# Changing a nanobody against a bacterial cupin domain

The target was a bacterial quercetin 2,3-dioxygenase C-terminal cupin domain-containing protein.

Target sequence: MVPDREGIAPRYEQKTFPDADKRGRLRLVGSSDGRDGSVVIHQDVELFAAILNAGEQVTLPLSTGRKAWLQVVRGTVAMNGQELDVGDGAAIEGEPTLTATAKVDGTEILVFDLP

Starting nanobody, numbered sequentially along the chain: QVQLQESGGGLVQAGGSLRLSCAASERSRRSYPMGWFRQGPGKEREFAAAIIWFNGKTYYADSVKGRFTISRDNDKNTVYLQMNSLKPDDTAVYYCAAAPGYTVTNLSRESLYDYWGQGTQVTVSS

In silico complex, binder last:
């Protein structure tokens, strides 16, 4: 994990979000305004986390002009048709949605919604 | 925080129709998937219908398929449940719920929904 500053990743890793909250869905865990119980991030960024079993799928709509980054923490995911393994990350720009389908049980991903 | 308010419940005779509405007090930058659950007398709360806001895809419990239609109004941040051909077994408190998780699988799972309305009573007399 390589935040551009020490503040973003360490604050999320303070474990305000049990695994059950992230299971089967993209859980908002960080945002600029703290909505939905997310950690306040002092940047125009939204951070989502998911723990997915094989075949489970999540879809994040992307507003016009925004980009996304998906980071695989554990397991294997197909993101918009591109297979990604643990440690991989990929960017999406200029598409209306990010769609991620877990290939193995216990797949964990982070998704950043960026300006 | 999202607050949900149901309306449109009431007493109706079997075979009749009602339309429930669920207004959300806030909208995030992205609209959440929305669902309807119901709890009949002496029963556990059960899934009835859900809609994924951004693409309009709908899901229904088998017990209501063909009789209930979930829909959305993109301008009003409101979800509707049109209930037709009502039966006494449809008598329940109906709850609107929102799922801030953007999932497209398993939308019938109650645990995906973090925000709940207070419920509206629907009573179907024979």
């Amino acid at each position: 994990m390589v935040p551009d500053r020490e503040g973003i990743a360490p604050r999320y890793e303070q474990k305000t979000f049990p695994d059950a909250d992230k299971r089967g869905r993209l859980r908002l865990v960080g945002s600029s305004d703290g909505r939905d119980g997310s950690v306040v991030i002092h940047q125009d960024v939204e951070l989502f986390a998911a723990i997915l079993n094989a075949g489970e799928q999540v879809t994040l709509p992307l507003s016009t002009g925004r980009k996304a980054w998906l980071q695989v923490v554990r397991g294997t995911v197909a993101m918009n048709g591109q297979e990604l393994d643990v440690g991989d990350g990929a960017a999406i720009e200029g598409e209306p949605t990010l769609t991620a389908t877990a290939k193995v049980d216990g797949t964990e991903i982070l998704v950043f919604d960026l300006p | 925080q999202v607050q949900l308010q149901e309306s449109g419940g009431g007493l109706v005779q079997a075979g009749g129709s009602l339309r429930l509405s669920c207004a959300a007090s806030e909208r995030s930058r992205r609209s959440y998937p929305m669902g309807w659950f119901r709890q009949g007398p002496g029963k556990e709360r059960e899934f009835a219908a859900a809609i994924i806001w951004f693409n309009g895809k709908t899901y229904y419990a088998d017990s209501v398929k063909g009789r209930f239609t979930i829909s959305r109004d993109n301008d009003k941040n409101t979800v509707y449940l049109q209930m037709n051909s009502l039966k006494p077994d449809d008598t329940a408190v109906y709850y609107c719920a929102a799922a801030p998780g953007y999932t497209v699988t398993n939308l019938s799972r109650e645990s995906l929904y973090d925000y709940w309305g207070q419920g509206t009573q629907v009573t179907v007399s024979s």

All structures here were modelled, so every binding effect is a prediction and not a measurement.

## 1. R30F and V104Y

Arg30 in CDR1 formed salt bridges with target Glu46 and Asp113 and lay against Leu60 and Pro61. Val104 in CDR3 paired backbones with target Gln57.

Computed binding went down sharply. The mutant could not be placed reliably, and the starting nanobody remained the working design. Lost charge pairing or a bulky ring beside the target strand could each have been responsible.

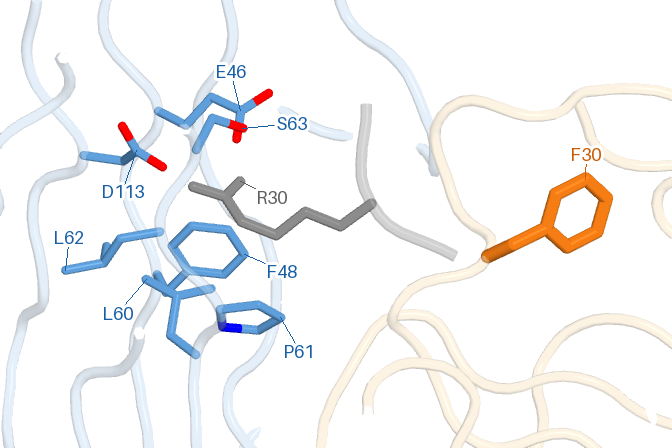
R30F, overlaid on the earlier pose near target Glu46, Pro61 and Asp113, with the old side chain gray, the new one orange and target residues blue. Only one of the repeated predictions is pictured each time, with dashes for its possible hydrogen bonds; some don't hold up in repeat predictions, and the text doesn't count them.

## 2. M34I and P100V

Met34 in CDR1 had no stable contact with the target, while Pro100 in CDR3 only grazed target Arg25, Leu26 and Asp36.

The modelled interface improved, and this mutant became the working design. Val100 packed against target Arg27 and Asp36, and its backbone hydrogen-bonded to Arg25. Binder Arg30 and Val104 also reached target Phe48 and Thr59, respectively. Removing proline's rigid ring may have let CDR3 settle, though Ile34 could have helped without touching the target.

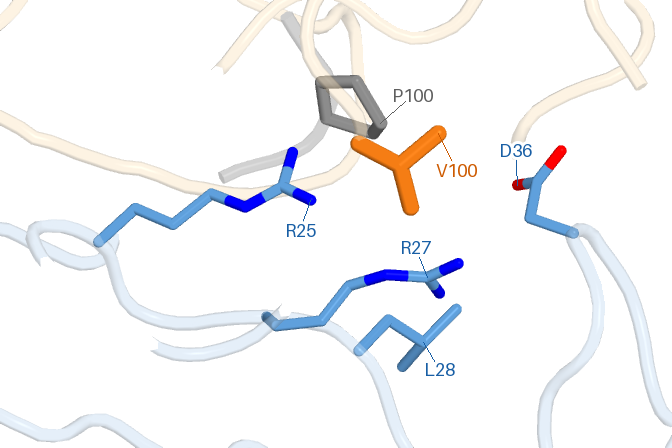
P100V beside target Arg25, Arg27 and Asp36.

## 3. G101A and Y102S

In CDR3, Gly101 brushed target Arg25, Leu26 and Arg27. Tyr102 made a backbone hydrogen bond with target Leu26 and rested on Phe48, Leu60 and Pro61.

This was a much poorer predicted binder, with no dependable pose. Serine was probably too small and polar to cover that hydrophobic patch, but alanine may also have strained the loop.

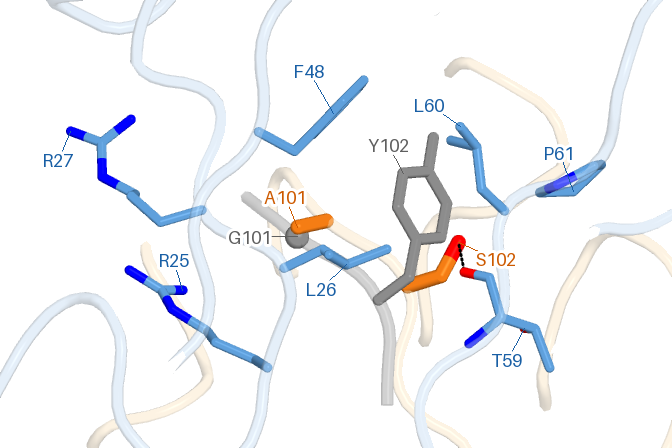
Y102S and G101A near target Leu26, Phe48, Leu60 and Pro61.

## 4. Y32L

Tyr32 in CDR1 leaned on target Asp36 and hydrogen-bonded to it.

The change was computed to be strongly unfavorable, leaving the binding mode uncertain. Leucine has neither a hydroxyl for the carboxylate nor a flat ring, which may have helped shape the binder's loops.

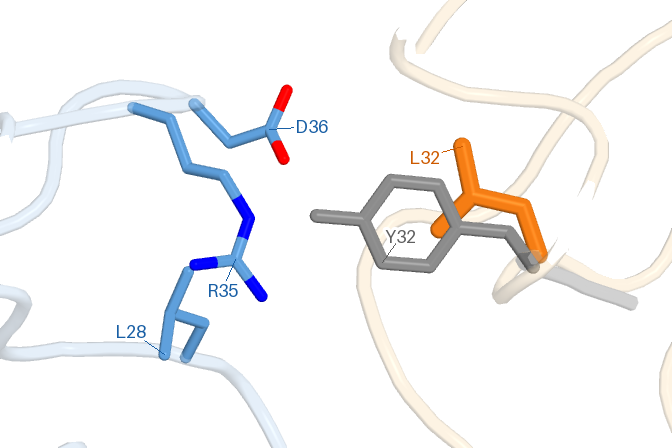
Y32L next to target Leu28, Arg35 and Asp36.

## 5. V100A

Val100 touched target Arg27 and Asp36, with its backbone bonded to Arg25.

Computed binding went down, so valine stayed. Ala100 kept only the Asp36 contact, and binder Arg29 lost its salt bridge to target Glu46. Alanine apparently gave up valine's packing with nothing to compensate.

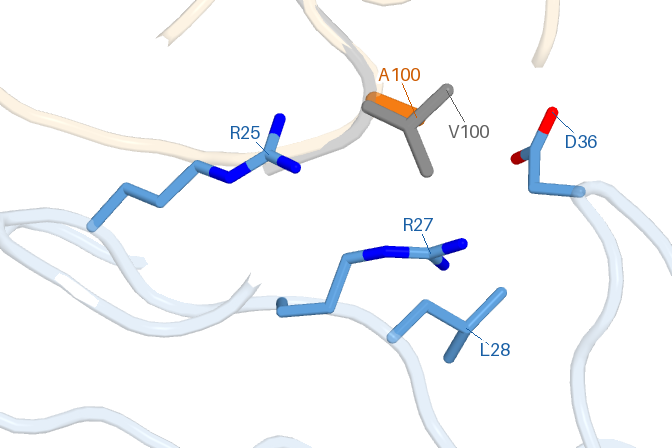
V100A beside target Arg25, Arg27 and Asp36.

## 6. R109F and L112W

In CDR3, Arg109 formed a salt bridge with target Glu56. Leu112 lay against target Arg25 and hydrogen-bonded to it through the backbone.

The modelled interface deteriorated badly, and no convincing arrangement emerged. Phenylalanine could not replace the charge pair, and tryptophan may have crowded Arg25.

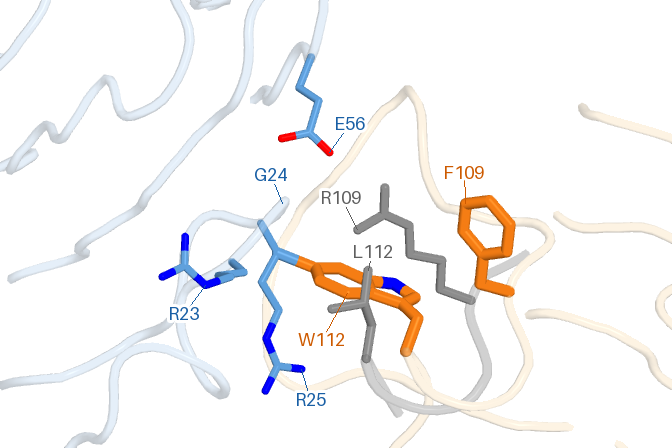
L112W and R109F near target Gly24, Arg25 and Glu56.

## 7. G101M and L112A

Gly101 sat lightly against target Arg25 through Arg27, and Leu112 packed on Arg25.

The pair made a far poorer predicted binder whose position was unresolved. Methionine may have found no room, or alanine may have left target Arg25 poorly covered.

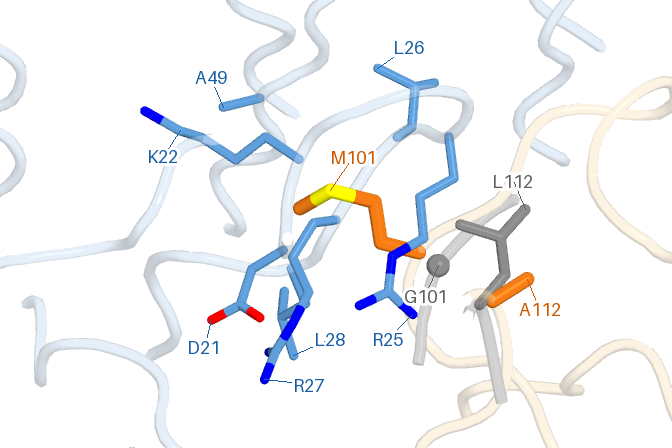
G101M and L112A, overlaid on the earlier pose near target Arg25, Leu26 and Arg27.

## 8. R29W and F54H

Arg29 in CDR1 paired with target Glu46, although it also lay near the like charges of Arg35 and Arg66. Phe54 in CDR2 contacted target Thr59, Pro61 and Thr97.

Computed binding fell steeply, and the model gave no trustworthy complex. Any relief from charge repulsion seems to have been outweighed, perhaps by the lost salt bridge, tryptophan's bulk or histidine's more polar ring.

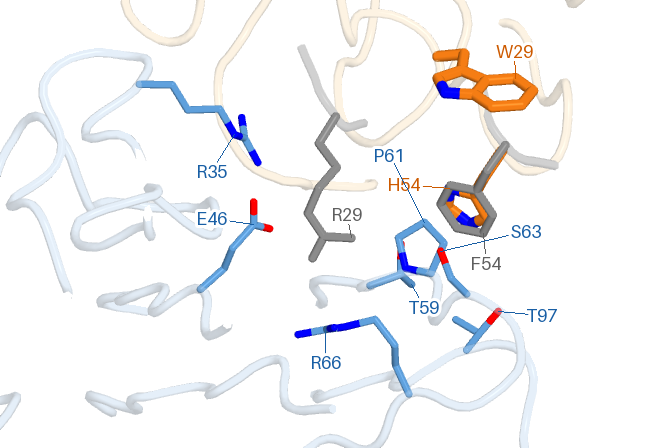
F54H and R29W near target Glu46, Thr59, Pro61 and Arg66.

## 9. V100G

Val100 still packed against target Arg27 and Asp36 and made its backbone bond to Arg25.

The modelled interface improved greatly, making this the working design. Gly100 itself only skimmed the target, but binder Tyr102 gained packing on target Leu26, and binder Leu112 on target Gly24. In CDR1, Arg30 drew away from target Phe48 and Leu60, and Tyr32 stopped packing on target Asp36.

Smaller size alone could not explain this, since alanine had done worse than valine. More likely, glycine allowed a backbone shape that seated the rest of CDR3 better.

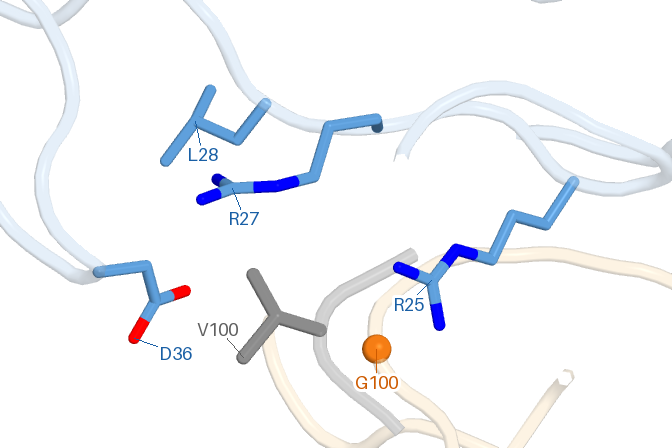
V100G beside target Arg25, Arg27 and Asp36.

## 10. G100D

Gly100 made only glancing contact with target Arg25, Leu26 and Arg27.

Aspartate was computed to be highly unfavorable, with no reliable pose despite the nearby arginines. It would have restricted the backbone again, and target Asp36 may have repelled its charge.

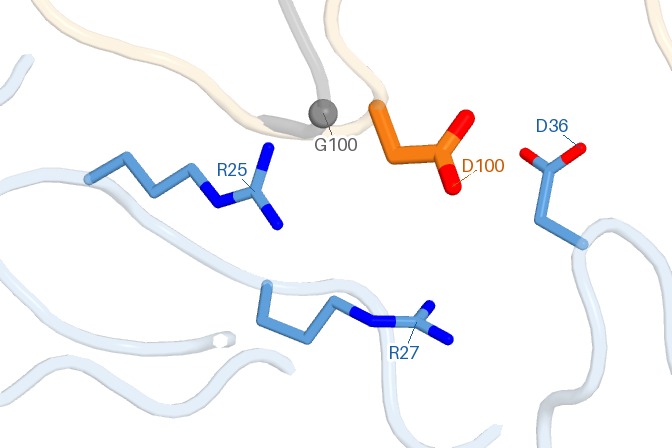
G100D among target Arg25, Arg27 and Asp36.

## 11. I34M and T105N

Ile34 had no lasting target contact. Thr105 in CDR3 rested on target Glu56 and Gln57 and hydrogen-bonded to the Gln57 backbone.

The mutant was a much poorer predicted binder and was dropped. Asn105 nevertheless kept those contacts and added a bond to the backbone of target Gly55, while Met34 stayed off the interface. The contacts did not explain the loss, and neither change could be blamed alone.

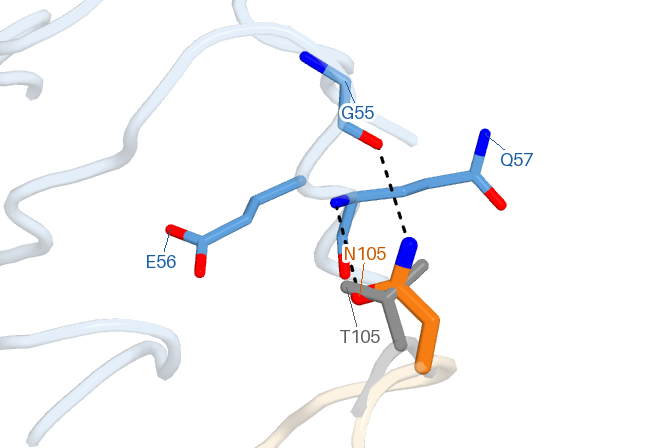
T105N against target Gly55, Glu56 and Gln57.

## 12. T105V

Thr105, with its bond to the backbone of target Gln57, was now changed on its own.

Computed binding dropped heavily, and the nanobody had no well-defined placement. Valine has nearly threonine's shape but lacks the hydroxyl, suggesting that this hydrogen bond mattered. The asparagine mutant had kept such a bond, so the bond alone was apparently no guarantee.

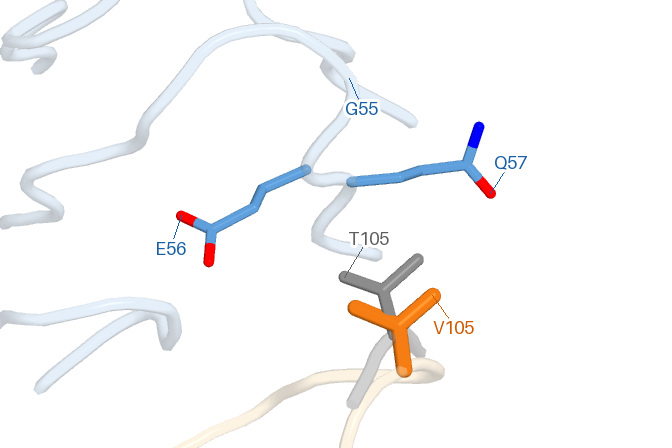
T105V against target Gly55, Glu56 and Gln57.

## 13. S31G and V104N

Ser31 in CDR1 made no steady contact, while Val104 packed on target Gln57 and paired with its backbone.

Computed binding went up, and both changes entered the working design. Asn104 preserved the backbone pairing, added hydrogen bonds to target Gln57 and Thr59, and also packed on Val58. Gly31 remained out of contact, and binder Tyr32 lost its bond to target Asp36. An amide plausibly suited this polar strand, although glycine's share of the gain was not isolated.

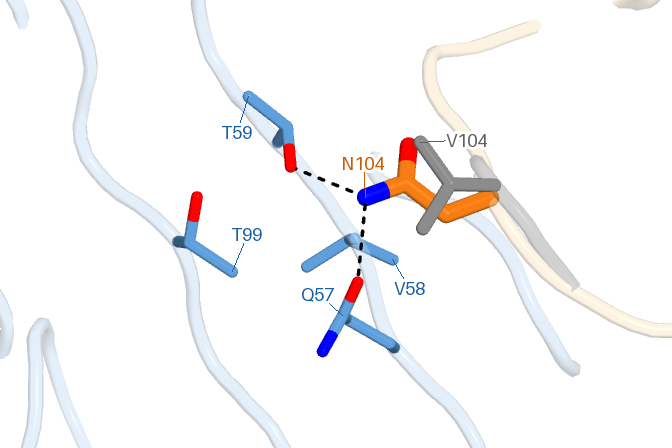
V104N alongside target Gln57, Val58 and Thr59.

## 14. G101Y and Y115R

Gly101 just reached target Arg25 and Leu26, and Tyr115 in CDR3 grazed target Asp36.

The modelled interface deteriorated severely, with no credible pose. Every mutant replacing Gly101 had fared this way, hinting at tight space or a need for flexibility, but each also carried another change.

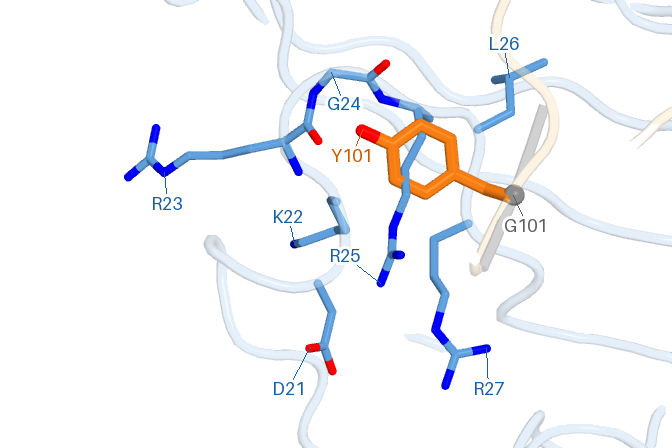
G101Y, overlaid on the earlier pose near target Arg25, Leu26 and Arg27.

## 15. S28T and N55D

Neither Ser28 in CDR1 nor Asn55 in CDR2 had a stable target contact.

Computed binding was essentially unchanged, so the working design stood. Both new residues stayed off the interface, which probably explained the tolerance. Binder Arg29 merely replaced Arg30 near target Arg35.

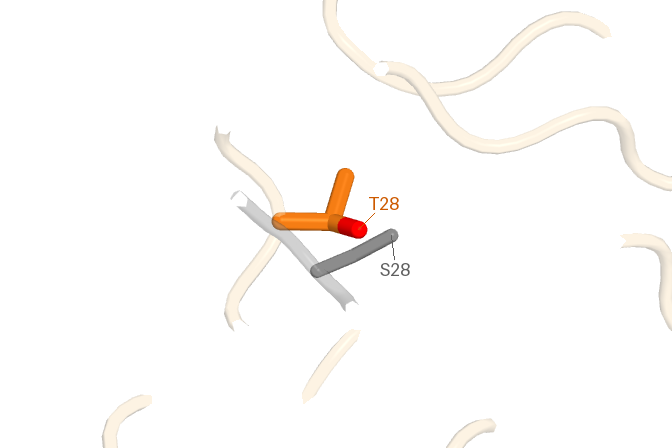
S28T, with no target residue close enough to be drawn.

## What the predictions favor

The best design was mutant 13, a far better predicted binder than the start, carrying S31G, M34I, P100G and V104N.

Final sequence: QVQLQESGGGLVQAGGSLRLSCAASERSRRGYPIGWFRQGPGKEREFAAAIIWFNGKTYYADSVKGRFTISRDNDKNTVYLQMNSLKPDDTAVYYCAAAGGYTNTNLSRESLYDYWGQGTQVTVSS

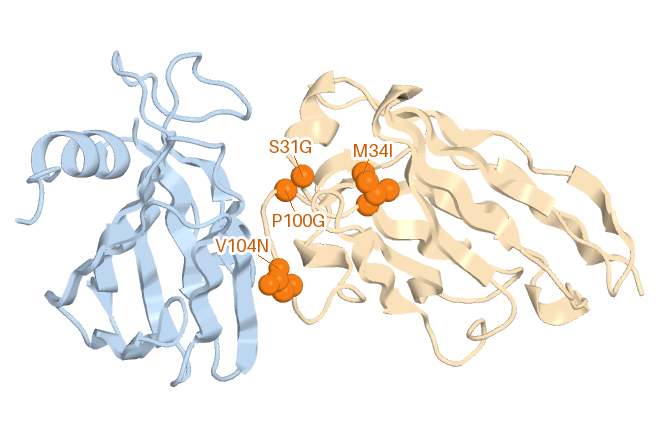
The final complex, with the target pale blue, the binder pale orange and side chains that differ from the start as orange spheres.

CDR3 carried most of the modelled interface. The predictions favored glycine at binder position 100, the clearest single gain, and keeping Gly101. They favored an aromatic Tyr102 over target Leu26, Phe48, Leu60 and Pro61, with binder Phe54 also covering Pro61. Along the target's Glu56 to Thr59 strand, they favored the small hydrogen-bonding side chains of binder Asn104, Thr105 and Asn106.

Charge pairs framed this core: binder Arg30 with target Glu46, binder Arg109 with target Glu56, and binder Asp114 with target Arg25, on which binder Thr103 and Leu112 also packed.

The predictions argued against aspartate at binder position 100, valine at 105 and leucine at 32, although Tyr32 had no steady contact by the end. Less certainly, since the changes came in pairs, they disfavored adding a side chain at 101, shrinking Tyr102, resizing Leu112 or trading interface arginines for aromatics.